# Side-chain changes in a minibinder against an Enterococcus N-acetyltransferase domain

The target is an N-acetyltransferase domain-containing protein from Enterococcus, and the sequence used may cover just one domain. The binder is a 65-residue miniprotein.

Target sequence: MVAIHISTPYSKEFFEAINLRKQLLDRKINYRKERRYVTLVAIHDNTMIGTASIQLFTPSVGRIKEIAVLPEFAEKDVESKLIHFAEKYLTNRSKSKSILFGKKLKNLSNTA

Starting binder: MKTYTQFIKLKASSGEEHYFSVKLPLDISEDDADKKRLKHVNKIVKEERKKGVNSFILYDLGTEQ

Predicted structure:
Amino acid sequence: MVAIHISTPYSKEFFEAINLRKQLLDRKINYRKERRYVTLVAIHDNTMIGTASIQLFTPSVGRIKEIAVLPEFAEKDVESKLIHFAEKYLTNRSKSKSILFGKKLKNLSNTA
Amino acid sequence: MKTYTQFIKLKASSGEEHYFSVKLPLDISEDDADKKRLKHVNKIVKEERKKGVNSFILYDLGTEQ
């Protein structure tokens, strides 16, 4: 079973994800920029098999980038699972902002 | 000057997909490239928000020189 979660910036898992991406995509790494992304990791049997990053432009608009999956797991829909997680993350983040705004408007009406 | 075209899909939380491209100088900084991408995205987001659609994700579809 493939589990997907967000890695804490500068954790061991975060660096492992970036190293996996470097190995698979042959990219130069800017750790200052990578810290600002939301780093997703895909885990199978306690082994990291894939990663992706979400670049956030606003609370509700993001760009999924730097998707890397071990070739041995390319047929297990790991990329699709990473993308689906990113879509849910952005949707939930947008919903949280809308709920907070609604509460502020109701409180102002009750006070006035 | 040397440029490339990046093809992009913007997927809204409604499931609606919007396709566009941007022409980018080969030596463009990532920040300046983001500004060019966001110029197109913001137009689409503005229209989608009129329909109550509030979250979006960009996918890189590839490039052409």
């Amino acid at each position: 079973m493939v589990a997907i979660h967000i890695s804490t910036p500068y954790s061991k898992e975060f660096f492992e994800a970036i190293n996996l991406r470097k190995q698979l995509l042959d990219r130069k790494i800017n750790y200052r920029k990578e810290r600002r992304y939301v780093t997703l990791v895909a885990i199978h049997d306690n082994t990291m098999i894939g990663t992706a990053s979400i670049q956030l432009f606003t609370p509700s608009v993001g760009r999924i980038k730097e998707i890397a999956v071990l070739p041995e797991f390319a047929e297990k829909d790991v990329e699709s699972k990473l993308i689906h997680f990113a879509e849910k993350y952005l949707t939930n983040r947008s919903k949280s902002k809308s709920i907070l705004f609604g509460k502020k408007l109701k409180n102002l009406s009750n006070t006035a | 000057m040397k440029t490339y075209t990046q093809f992009i899909k913007l997927k809204a939380s409604s499931g609606e997909e919007h396709y566009f491209s941007v022409k980018l100088p080969l030596d463009i900084s990532e920040d300046d490239a983001d500004k060019k991408r966001l110029k197109h995205v913001n137009k689409i987001v503005k229209e989608e928000r009129k329909k109550g659609v509030n979250s979006f994700i960009l996918y890189d579809l590839g490039t052409e020189q």

The site comprises the target's strand and loop residues from Q55 to E66, beside a helix carrying I83, E87, L90 and T91. In the starting design, binder strand 3 pairs with the target backbone through F56 and L58, while binder helix 1 lies across the target's F57 and R63.

All structures and binding outcomes here are model predictions, not experimental measurements. Each candidate is compared with the reference, the best design up to that point.

## 1. Candidate D34A

D34A gives a large predicted loss. In helix 1, binder D34 hydrogen bonds to target Q55, rests against F57 and forms a salt bridge with R63. Alanine cannot make the polar interactions, and the model no longer places the binder reliably. The change is dropped.

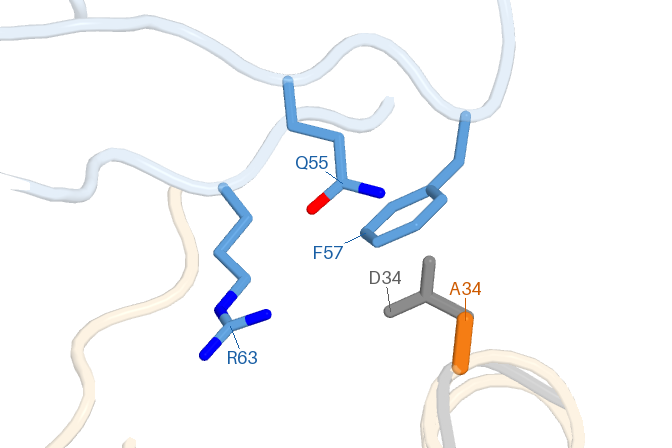
D34A laid onto the reference pose near target Q55, F57 and R63, with the old side chain gray, the new one orange and target residues blue. Dashes in these pictures mark polar contacts in a single prediction; the text follows the consensus of the predictions, so the two can differ.

## 2. Candidate I57Q

I57Q is strongly disfavored by the calculation. Binder I57, on strand 3, nestles among target I64, A86, E87 and L90, a mostly hydrophobic patch. With glutamine, no dependable complex emerges, probably because burying a polar amide there costs hydration without adequate compensation.

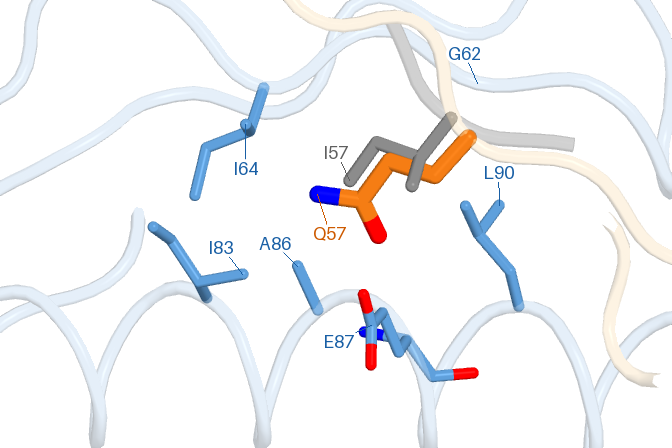
I57Q with target G62, I64, I83, A86, E87 and L90.

## 3. Candidate D34Y

D34Y is expected to reduce affinity sharply. Tyrosine could in principle meet target F57 and hydrogen bond to Q55, but it is bulky and lacks aspartate's charge. The binding mode becomes uncertain, so a larger side chain fares no better than alanine.

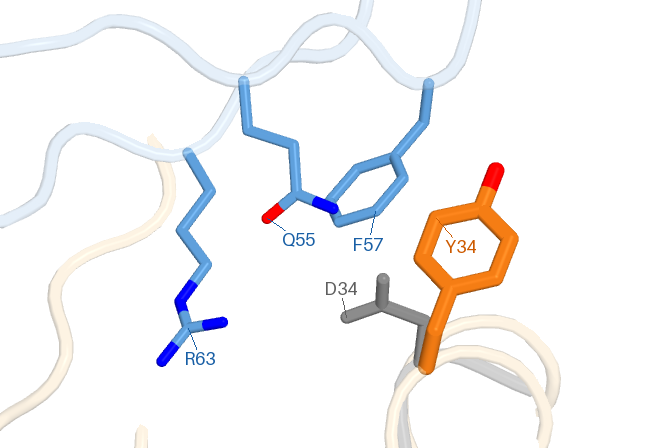
D34Y overlaid on the reference pose beside target Q55, F57 and R63.

## 4. Candidate D34S

D34S brings a large predicted loss. Serine is small and polar, yet it too leaves the binder's placement unresolved. Together, the substitutions suggest that aspartate's reach and charge suit the space between target Q55, F57 and R63. The starting design remains the reference.

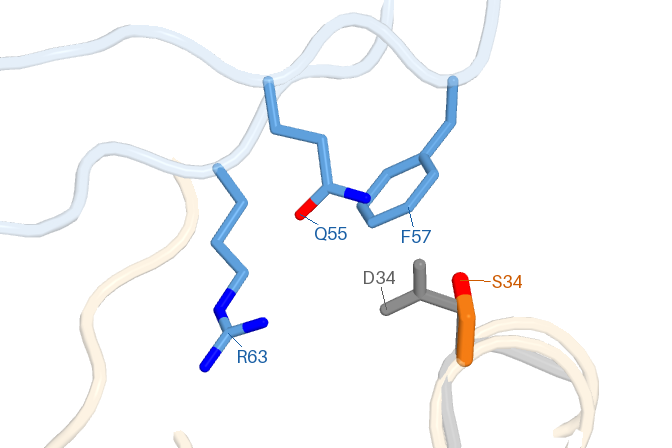
D34S superimposed on the reference pose, with target Q55, F57 and R63.

## 5. Candidate E30S

E30S leaves predicted affinity about the same. Binder E30, in helix 1, forms salt bridges with target R63 and K65, whereas serine hydrogen bonds to target K33. The new bond may compensate, or the bridges may contribute little, as is common for ion pairs exposed to water. E30 is retained.

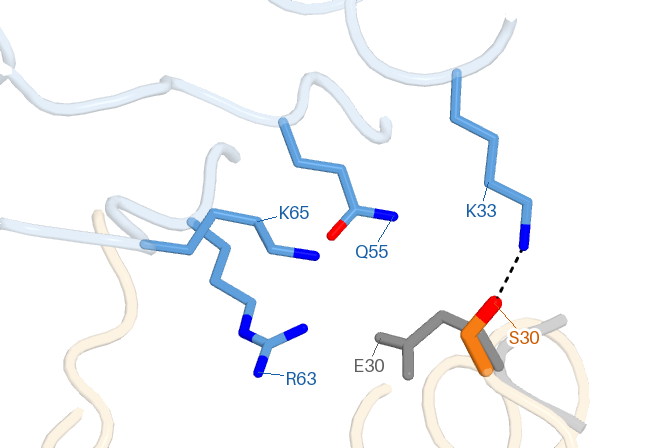
E30S among target K33, Q55, R63 and K65.

## 6. Candidate D60Y

D60Y is a predicted gain. On strand 3, binder D60 forms a salt bridge with target R63; tyrosine instead lies against that arginine, whose long, flat-ended side chain is a natural partner for a ring. Binder V41 also reaches target V61, binder F56 meets target S60, and binder S55 hydrogen bonds to the backbone of target L90.

Binder R37 eases away from the like charge of R63, while binder D34 loses its bridge to R63 and binder K11 its packing against target E87. Closer packing plausibly outweighs these losses, and that bridge alone seems not to explain the need for D34. D60Y becomes the reference.

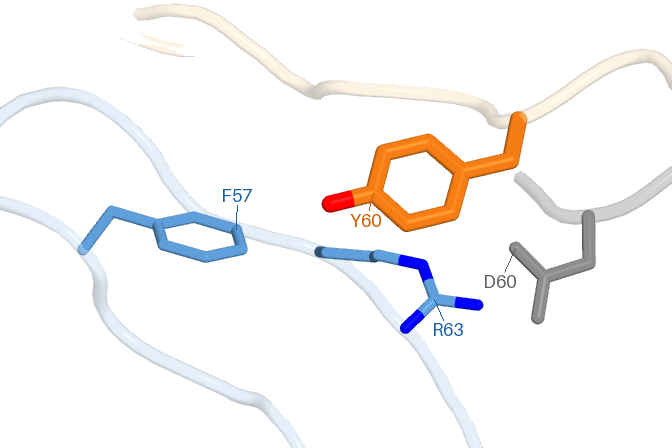
D60Y next to target F57 and R63.

## 7. Candidate F56Y

The calculation disfavors F56Y. Binder F56, on strand 3, makes backbone hydrogen bonds with target S60 and G62 and leans on S60 and V61. Tyrosine preserves all of this. Nearby, binder S55 switches its hydrogen bond from target L90 to T91, and binder L58 reaches target V61. These contacts do not clearly explain the loss, though the added hydroxyl may be poorly accommodated.

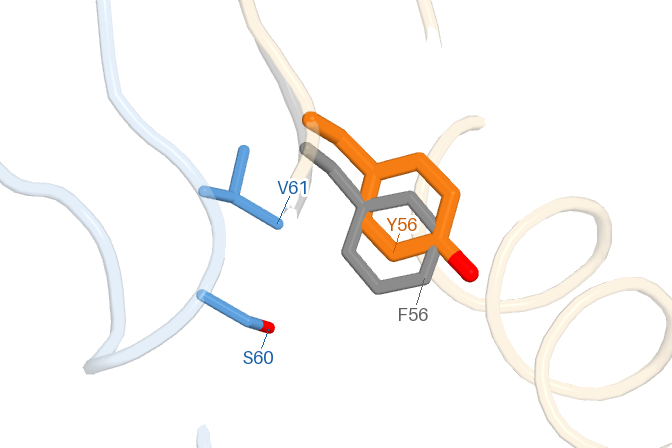
F56Y against target S60 and V61.

## 8. Candidate S13G

S13G is neutral in the calculation. Binder S13 sits in a loop and only grazes target T91, and glycine makes no lasting contact. Binder L58 gains target V61 while binder S55 loses its bond to L90. The serine appears peripheral, and the reference is unchanged.

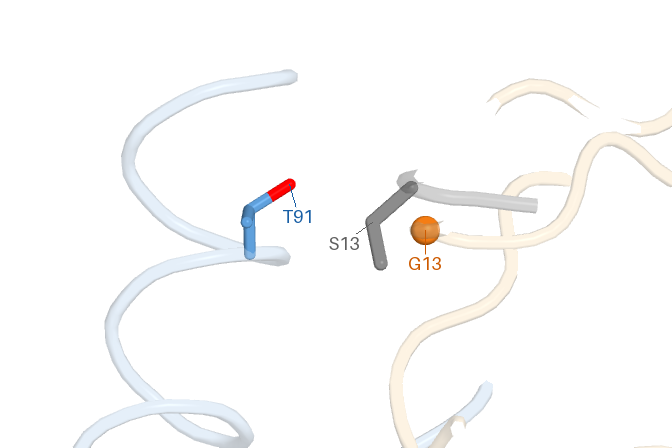
S13G near target T91.

## 9. Candidate F56E

F56E is expected to reduce affinity greatly. Glutamate replaces the ring that covers target S60 and V61, and no trustworthy binding mode results. A negative charge is probably a poor fit against valine, even though the binder backbone could still offer the same hydrogen bonds.

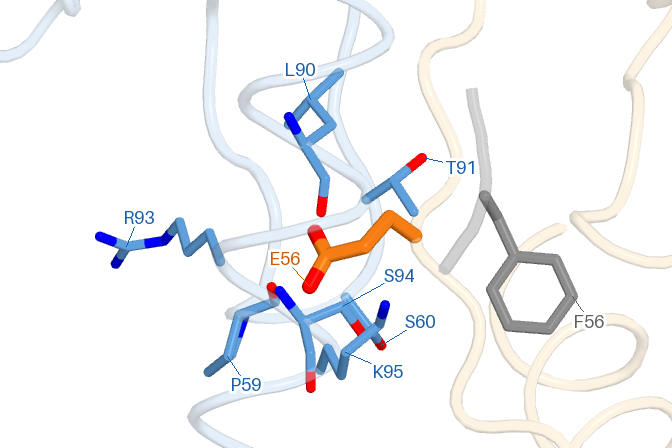
F56E laid onto the reference pose, with target P59, S60, L90, T91, R93, S94 and K95.

## 10. Candidate F56L

For F56L, the predicted loss is large. Leucine keeps the backbone pairing and the contact with target V61, but no longer rests on target S60. Hydrogen bonds from binder R49 to S60 and from binder S55 to L90 also disappear. Hydrophobicity alone seems insufficient, and the ring's broad, flat shape probably matters.

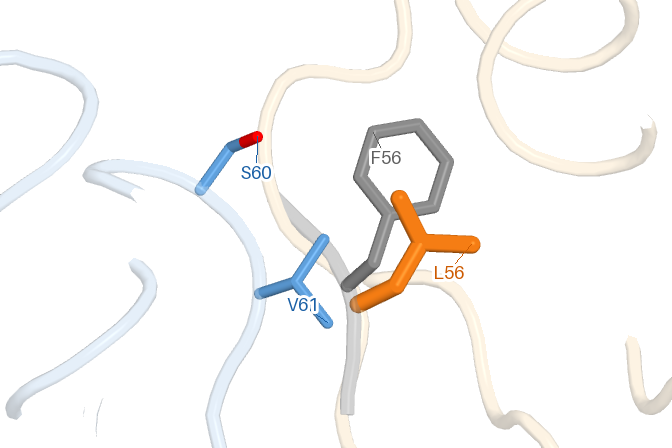
F56L beside target S60 and V61.

## 11. Candidate L10W

L10W is disfavored by the calculation. Binder L10, on strand 1, just brushes target V61, and tryptophan finds no persistent partner. Binder K11 and L58 gain packing against target E87 and V61 respectively, but binder F56 slips off target S60 and binder S55 trades L90 for T91. The bulky ring may disturb neighboring strand 3. L10 stays.

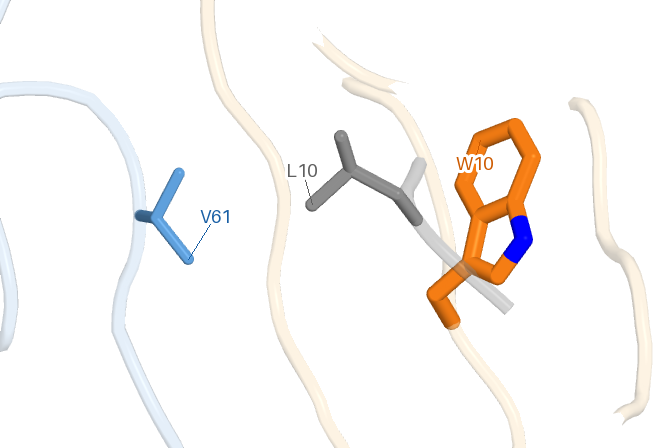
L10W near target V61.

## 12. Candidate S55R

S55R is expected to enhance affinity. Binder S55, on strand 3, hydrogen bonds to the backbone of target L90; arginine gives this up and lies against target T91. Binder S13 and I57 also settle against T91, while binder N54 loses a backbone hydrogen bond with target S94. Better coverage of the target helix may outweigh the arginine's proximity to positively charged target R93. The reference now carries S55R + D60Y.

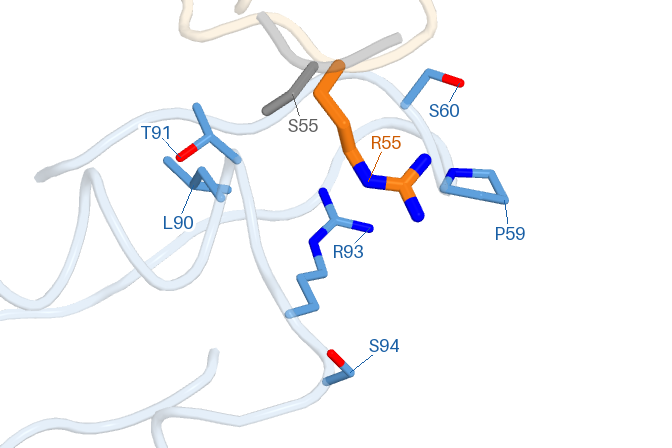
S55R with target P59, S60, L90, T91, R93 and S94.

## 13. Candidate F56H

F56H yields a predicted loss. Histidine maintains the backbone pairing with target S60 and G62, but the side-chain packing on S60 and V61 is gone. Binder R49 and N54 also lose their hydrogen bonds to S60. This smaller, more polar ring apparently cannot cover the surface as phenylalanine does.

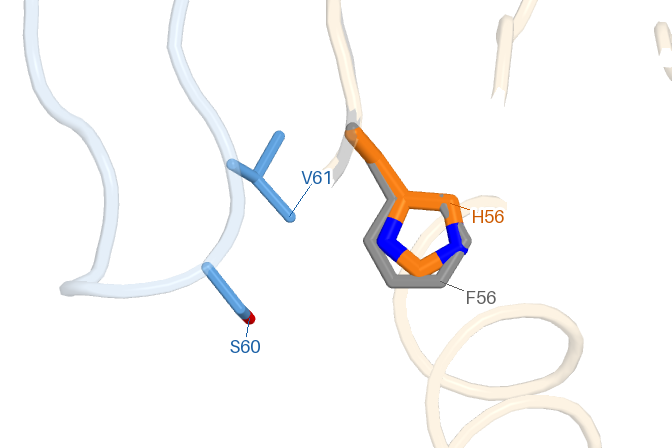
F56H alongside target S60 and V61.

## 14. Candidate G62Y

G62Y makes no appreciable predicted difference. Binder position 62, further along strand 3, has no sustained contact with the target as either glycine or tyrosine. Binder L58 picks up target V61, without evident benefit. The extra ring has no partner, and the change is not kept.

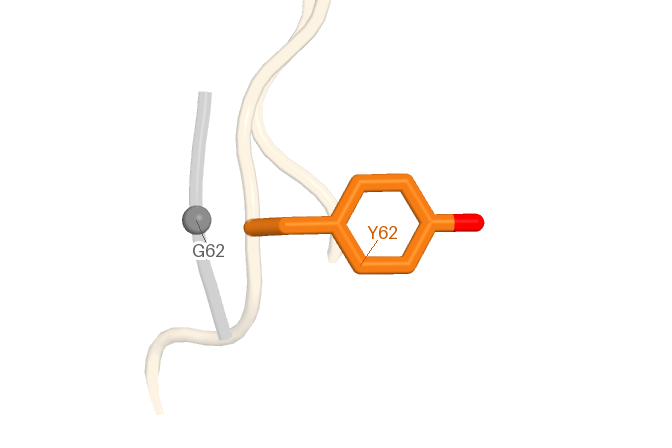
G62Y, with no target residue close enough to be drawn.

## 15. Candidate F56R

The calculation strongly disfavors F56R. A flexible, charged side chain replaces the ring over target S60 and V61, and the model cannot settle on a complex. Since glutamate behaves similarly, charge of either sign appears unsuitable here.

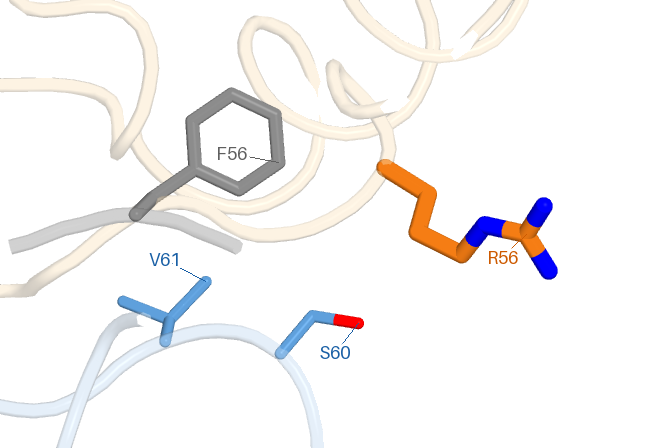
F56R overlaid on the reference pose at target S60 and V61.

## 16. Candidate I8F

I8F is favored by the calculation. Binder I8, on strand 1, has no stable target contact, and phenylalanine only skims target R63, but the binder shifts as a whole. In the new position, binder E30 bridges to target K65, and binder D34 hydrogen bonds to Q55 and bridges to R63. Binder S13 leaves target T91, and binder R49 and N54 lose their bonds to target S60.

The benefit is probably indirect, with the larger side chain helping to seat helix 1 against its polar partners. The reference becomes I8F + S55R + D60Y.

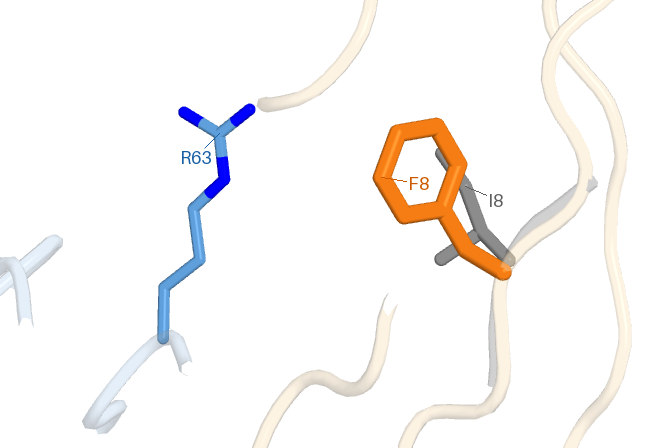
I8F near target R63, with the previous binder laid onto the new pose.

## 17. Candidate F56H

On the reference containing F8, F56H produces a large predicted loss. Again the backbone pairing survives while packing against target S60 and V61 vanishes. Binder R55 gains target S94, but binder E30 loses its bridge to K65, R37 its packing on R63, and Y60 its contact with E66. The penalty is greater than before, suggesting that the shifted pose depends more on this ring. F56 stays.

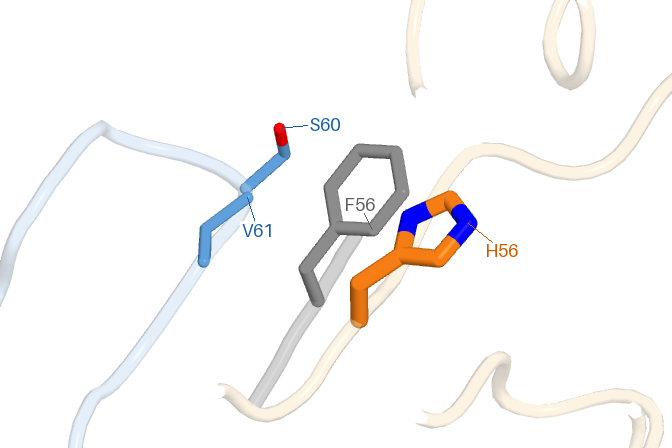
F56H in the F8-containing binder, beside target S60 and V61.

## The final design

The best design is I8F + S55R + D60Y. It shows a large predicted gain over the start, and its interface is modelled with confidence.

Final binder: MKTYTQFFKLKASSGEEHYFSVKLPLDISEDDADKKRLKHVNKIVKEERKKGVNRFILYYLGTEQ

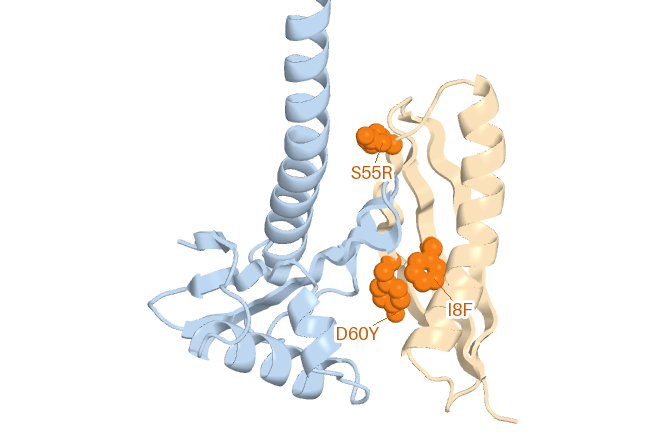
The final complex, with the target pale blue, the binder pale orange and side chains that differ from the start as orange spheres.

## What this target wants from a binder

The predictions favor a binder strand that pairs with the backbone of target S60, G62 and I64, with closely fitting side chains along it. Binder position 56 prefers phenylalanine over target S60 and V61; tyrosine, histidine, leucine, glutamate and arginine are all disfavored. Position 57 appears to need a hydrophobic side chain such as isoleucine against target I64 and L90. Binder L58, against F57 and R63, and Y59, hydrogen bonded to E87, complete this stretch, though neither is varied.

On helix 1, the predictions favor aspartate at 34, facing target Q55, F57 and R63, whereas the charge at 30 is dispensable in the starting design. Around this core, they favor tyrosine at 60, arginine at 55 and phenylalanine at 8. These may work partly by adjusting the overall fit: in the final model, Y60 lies against target E66 rather than R63, and R55 and F8 are not among the main contacts.

The calculations argue against charge at 56, a polar amide at 57, and alanine, serine or tyrosine at 34. Bulk that finds no target partner brings no predicted benefit at 62 and a predicted loss at 10.